Student: The target is a MORN repeat variant from Bacteroidota: MKSTLNIITLFILFSCKTSKVNMELTKINTKVEHFQNGNVKNVVNTDSLSGLRIGFWNEFYENGQLKESGNYKLDSYKQCCVTGLCYEFYSYKFGEWIYYHQNGKTKAKGTYKIGKKNRDTSCENGAEINFGFVTVKWKFYDEENNERHPNARDVTEIEKSSYITEWDLIKK

The starting minibinder is: MDIKEQVNRIPPEPEAVVMLAASMSIINGRPFDEVLKEAVELAKQAVKDSKDLSEKDKKKFIKALDKIEKSVDQ

A model of the two together, with the target as the first chain:
């Protein structure tokens, strides 16, 4: 297959508006991970510098059915390093997301409301990060496609999954 | 997976269209160049129909998409 997406180099003048961070344009890698049975586990775009997810994300159940789909945005937060302030990357879910049951029917869908949350860091006061919140506009469904009210665990799971840090990549 | 549906969910940024096309090429088993051209055309139509973007921003986005499509043909 000659459609190798080893390196797609985009010169993104809009990213230069981040005045606090002198970020160079990053290269984006598209890769596929597989389950042991050979079925696709996820199709992911990653920022080559951080290895974090960016843009379109698709994850599948082992049976081949789509599990979740949506988009990630890359950002950074400050850390306290020996040499002074430094920055660490993270990505967060934004926009419309769809989650599915193993039978292919919709489990949950909605648009994350992006707010702020404090994260513990090496700095005494931590750092503020973007965080995706579930709103009343989110729709939840059972395995028979009947709309239902989410419980607190449903909401917590979706919100906890809404961001990932470089540390989370190492732990996983 | 339906490319048109997914194009309506991405931000109006040229790199988002490229990342969508890359993923959809893999998921649907289609050549990247073919999927990218389709995604670009769908994104242009979605932007033309947008009520949230200024005409200046629409024109800028469409121009960026044309450039990306041309660079892949090289």

Tutor: Every structure and binding effect here comes from prediction, not laboratory measurement.

Student: Does the binder replacement R9→M weaken its hold on the target?

Tutor: Yes, the predicted hold is reduced. R9, in the first helix, lies against target E96 and I98 and forms a salt bridge with E96. Methionine is long but uncharged, which may be why the mutant has no reliable placement.

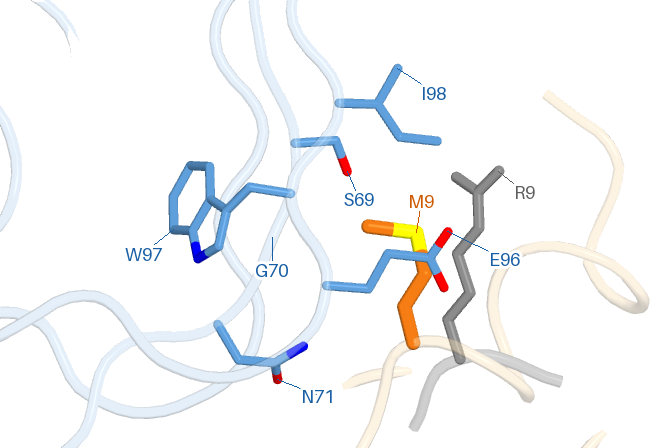
R9→M near target E96 and I98, with the old side chain gray, the new one orange and target residues blue. These views use one predicted model apiece and draw its polar contacts as dashes; a bond that most other predictions lack is treated as absent in the text.

Student: Is binding lost with A16→L?

Tutor: No, predicted binding is gained. A16, in the second helix, has no lasting contact, whereas leucine reaches target F94. Covering that aromatic ring probably helps, although the binder shifts and its I27 leaves target F60. This mutant becomes the parent sequence.

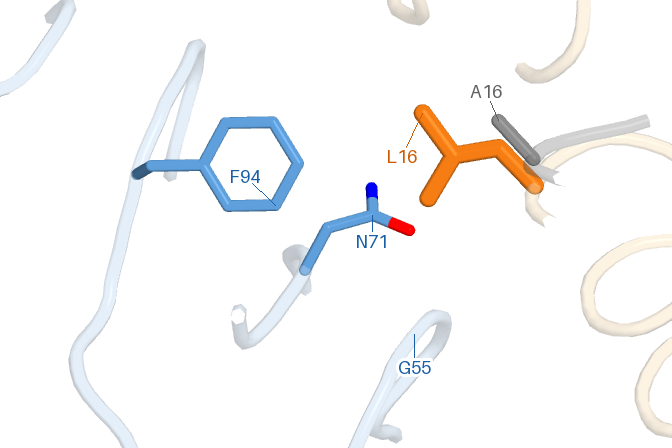
A16→L with target G55, N71 and F94, the old binder overlaid on the new pose.

Student: Do L16→Q, V18→I, M19→F and M24→F together improve on the parent sequence?

Tutor: No, predicted binding declines sharply. All sit in the second helix. Polar Q16 trades target F94 for N71, while I18, like the valine, makes no steady contact. F19 keeps methionine's neighbors, target I28, N45, I54 and G55, and adds F56, but loses a backbone hydrogen bond to N45. F24 stays against F56. Binder R9 also loses its salt bridge, so no single replacement can be blamed.

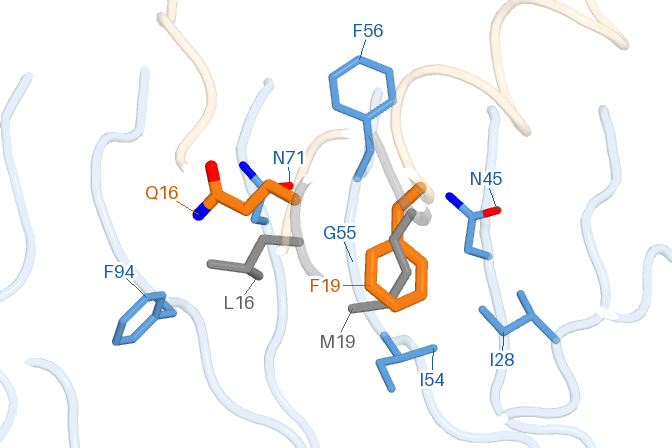
M19→F and L16→Q with target I28, N45, F56, N71 and F94.

Student: How does S71→E look for binding?

Tutor: Very poor; modelled binding deteriorates greatly, and the binder has no dependable position. S71, in the fourth helix, has no regular target contact to lose, so the contacts don't explain this.

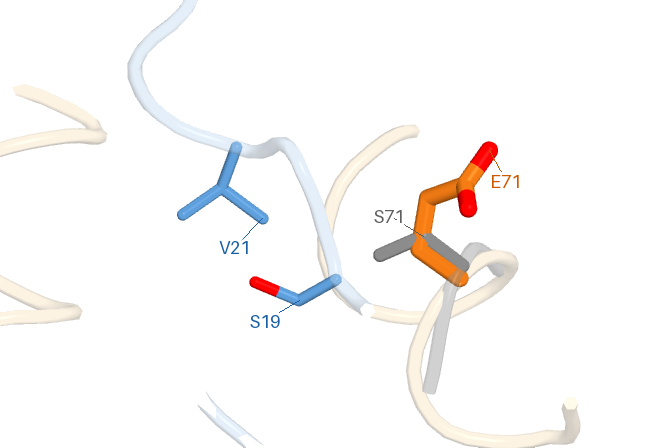
S71→E near target S19 and V21, the mutant overlaid on the earlier pose.

Student: I only want mutants that improve binding. Does the combination R9→S, E15→K, L16→E and F32→P qualify?

Tutor: It doesn't; predicted binding goes far down, with no trustworthy arrangement. Serine cannot form arginine's salt bridge, and E16 puts a charge where leucine meets target F94. K15 reverses a charge that only grazes target E24. F32 has no steady target contact, but proline could disrupt the third helix. Any of these might contribute.

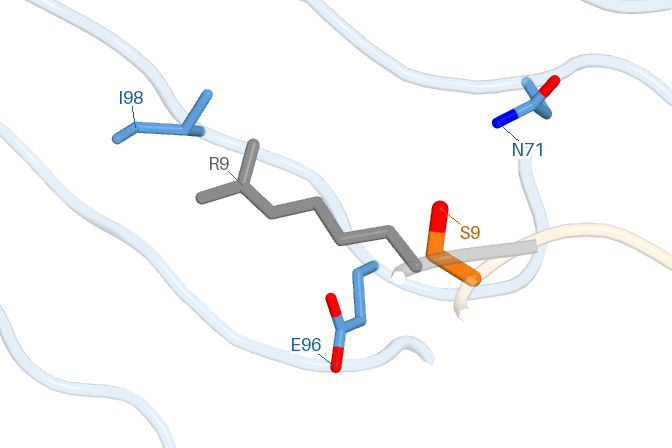
R9→S near target N71, E96 and I98.

Student: Does L20→F loosen the hold?

Tutor: No, the predicted hold is about the same. Either side chain rests against target F56 from the second helix. As the binder adjusts, its I10 replaces Q6 against F56, and R9 hydrogen-bonds to the backbone of target S69 and E96, without net benefit. The parent sequence stays.

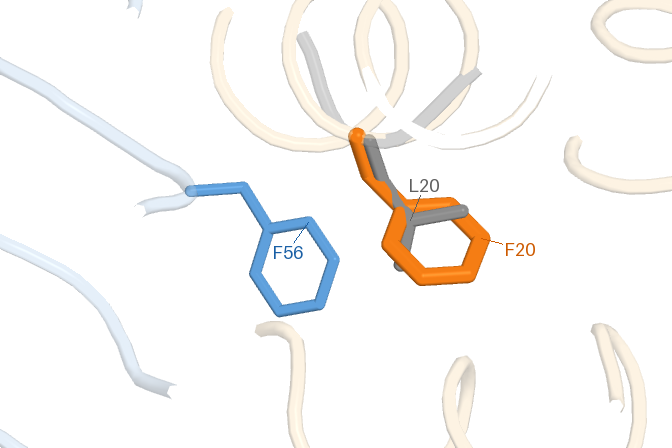
L20→F beside target F56.

Student: Is binding lost with F61→L?

Tutor: No, it's predicted to improve. Neither residue at this fourth-helix position steadily touches the target, but the binder resettles and its I27 regains target F60. The effect is presumably indirect, perhaps through the binder's internal packing. L61 joins L16 in the parent sequence.

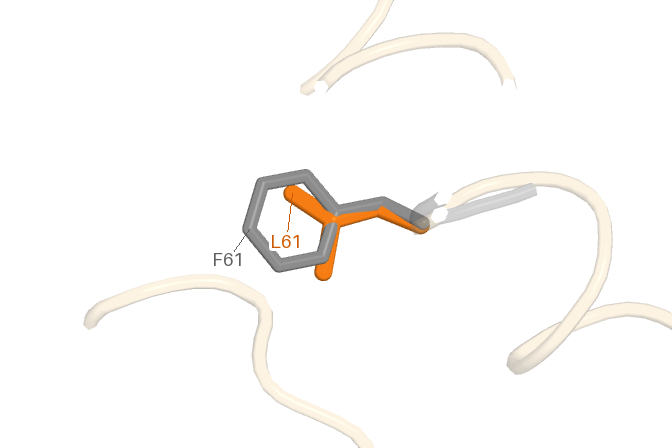
F61→L, with no target residue close enough to be drawn.

Student: Against this new parent sequence, does L20→F improve binding?

Tutor: No, computed binding is on a par. F20 still meets target F56, and binder R9 again gains those backbone hydrogen bonds. Binder M1 and Q6 leave F56, with M1 moving to target N58. The extra bulk seems tolerated, but the replacement isn't kept.

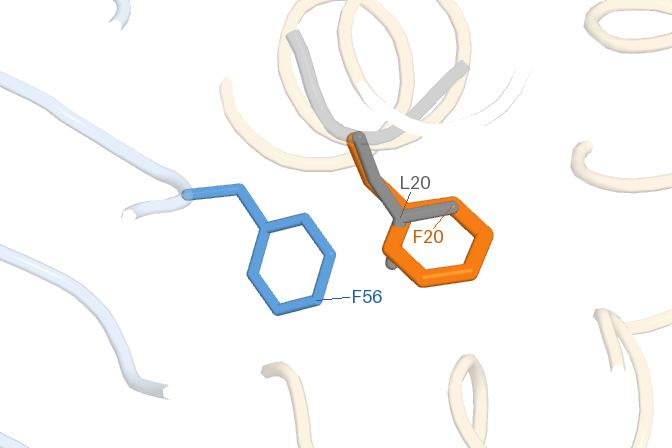
L20→F next to target F56.

Student: How do P11→A, L16→G, M19→A and A22→L look together?

Tutor: Predicted binding deteriorates severely, and no convincing complex emerges. P11, in a loop, only brushes target F94. G16 and A19 strip away the side chains covering F94 and the patch around target I28 and I54, while L22 adds bulk where alanine meets target T30. Lost packing and crowding are both plausible, but can't be separated.

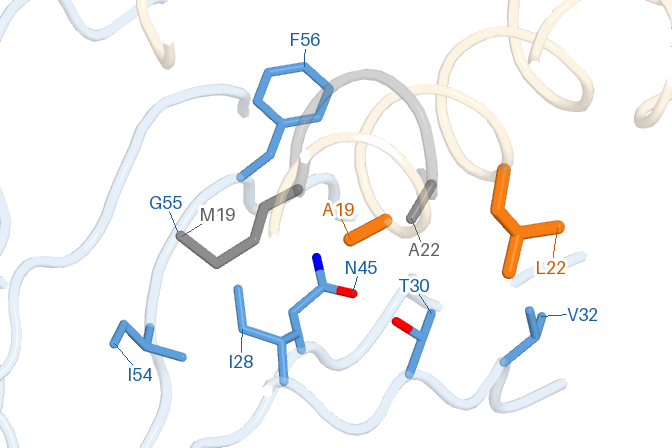
M19→A and A22→L with target I28, T30, N45 and I54.

Student: Does L20→V qualify as an improvement?

Tutor: It doesn't; expected binding is flat, so the parent sequence stands. The binder moves, but valine still reaches target F56. With leucine, phenylalanine and valine comparable, this position appears to accept hydrophobic side chains of varied size.

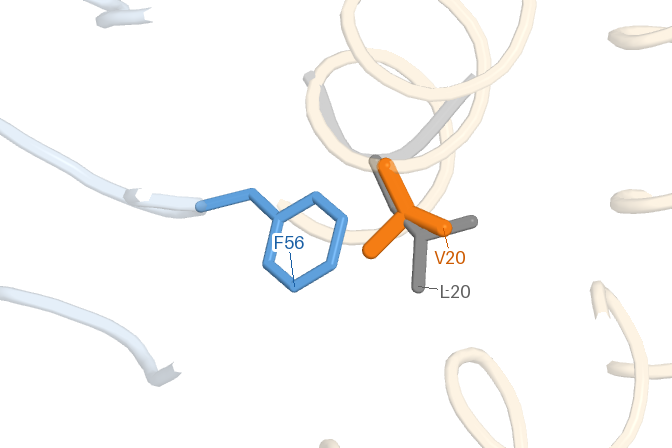
L20→V with target F56, the old binder overlaid on the new pose.

Student: Does R9→M reduce the hold in the current parent sequence?

Tutor: Yes, the predicted hold is greatly reduced, with no credible placement. Here R9 lies against target E96 and I98 without a salt bridge, so that bond alone can't explain its value. Its reach, charge and hydrogen-bonding ability may all matter.

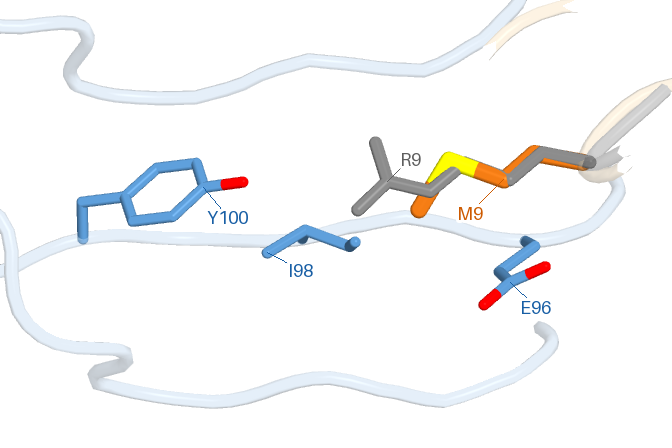
R9→M near target E96, I98 and Y100, the mutant overlaid on the earlier pose.

Student: Is binding lost with M1→K?

Tutor: Yes, modelled binding declines steeply, and the binder's position becomes uncertain. M1, at the start of the chain, nestles against target F56 and L66. Lysine's charged tip probably suits those greasy side chains poorly.

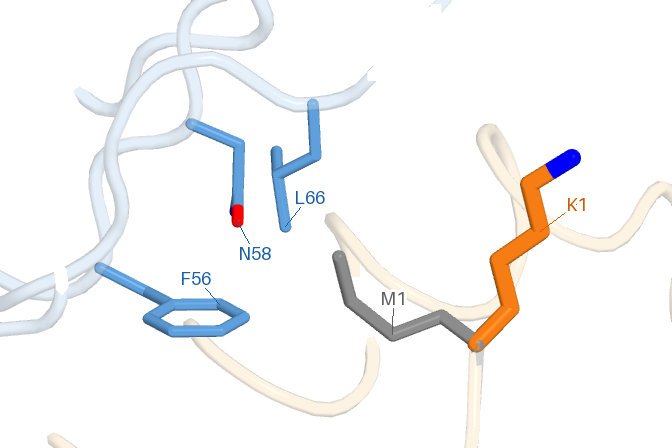
M1→K near target F56, N58 and L66, the mutant overlaid on the earlier pose.

Student: Do Q6→N, L20→F, A22→S and S71→E together bind better than the parent sequence?

Tutor: Yes, predicted binding improves. The shorter N6, in the first helix, gives up target F56, while F20 stays against it. S22 turns alanine's simple contact with target T30 into a hydrogen bond, pairing two small polar side chains, and E71 reaches target V21. Binder R9 gains hydrogen bonds to target S69 and the E96 backbone, binder M1 moves from F56 to N58, and binder M19 loses its backbone bond to N45.

Alone, L20→F is neutral and S71→E very harmful in earlier parent sequences, so context seems to matter and no single replacement earns the credit. All four are carried forward.

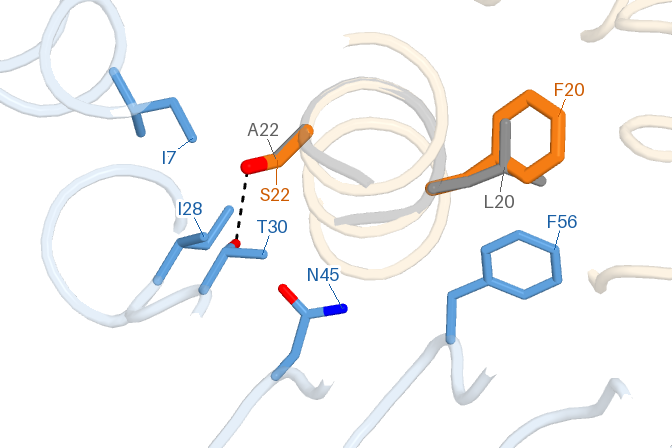
A22→S and L20→F with target T30 and F56, the old binder overlaid on the new pose.

Student: How does M19→G look?

Tutor: Poor; predicted binding deteriorates. M19 covers target I28, N45, I54 and G55, whereas glycine offers only a backbone hydrogen bond to N45. Binder P11 also leaves target F94. R9 gains a salt bridge with target E96, but that apparently can't repay the lost packing, and glycine may also loosen the helix.

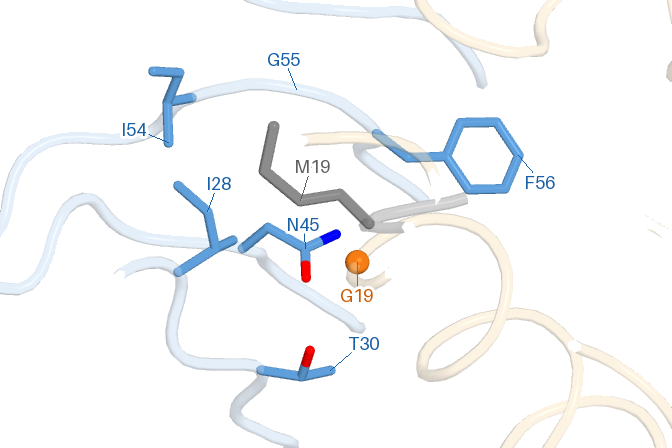
M19→G with target I28, N45, I54 and G55.

Student: Does I27→E qualify as an improvement?

Tutor: It doesn't; computed binding drops drastically, leaving no reliable complex. I27, late in the second helix, fits against target V43, N58 and F60. Burying a negative charge on that largely hydrophobic patch is likely costly.

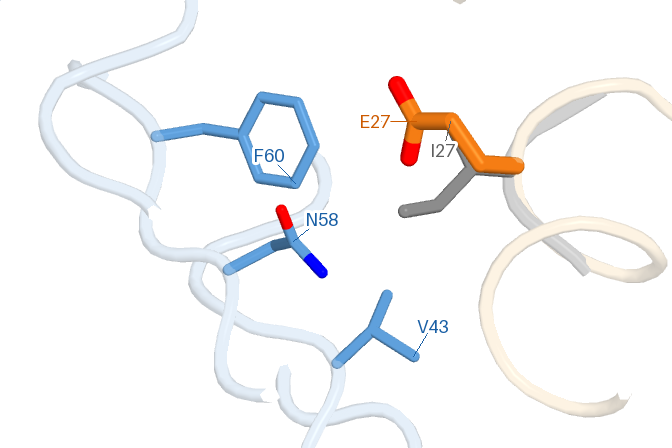
I27→E near target V43, N58 and F60, the mutant overlaid on the earlier pose.

Student: Which design is best overall?

Tutor: The one carrying Q6→N, A16→L, L20→F, A22→S, F61→L and S71→E. It is predicted to bind far better than the start, with a confidently modelled interface.

Its sequence is: MDIKENVNRIPPEPELVVMFASSMSIINGRPFDEVLKEAVELAKQAVKDSKDLSEKDKKKLIKALDKIEKEVDQ

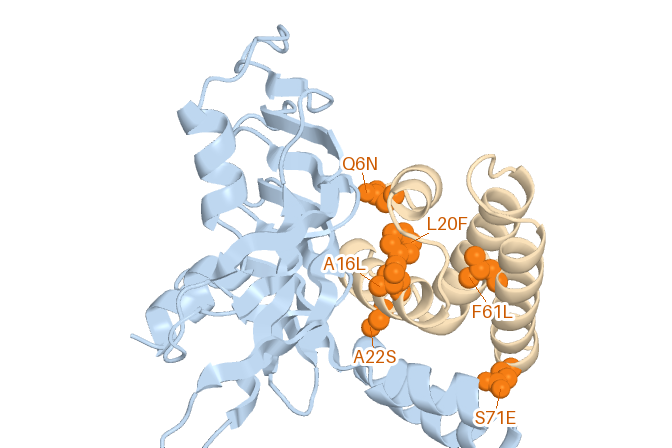
The final complex, with the target pale blue, the binder pale orange and side chains that differ from the start as orange spheres.

Student: What does this target want from a binder?

Tutor: The predictions favor a largely hydrophobic second helix lying across the target's strands. That means binder L16 against target F94, M19 over target I28 and I54, I26 against target V32 and V43, and I27 against target V43 and F60. Binder M24 and position 20 cover target F56, with valine, leucine or phenylalanine all acceptable at 20.

Binder S22 and S23 supply hydrogen bonds to target T30 and N45, though neither is tested alone. Outside that helix, the predictions favor arginine at 9 beside target E96 and I98, methionine at 1 against target L66, and leucine over phenylalanine at 61, away from the interface. They argue against methionine at 9, glycine at 19, lysine at 1 and glutamate at 27, and support glutamate at 71 only with its accompanying replacements.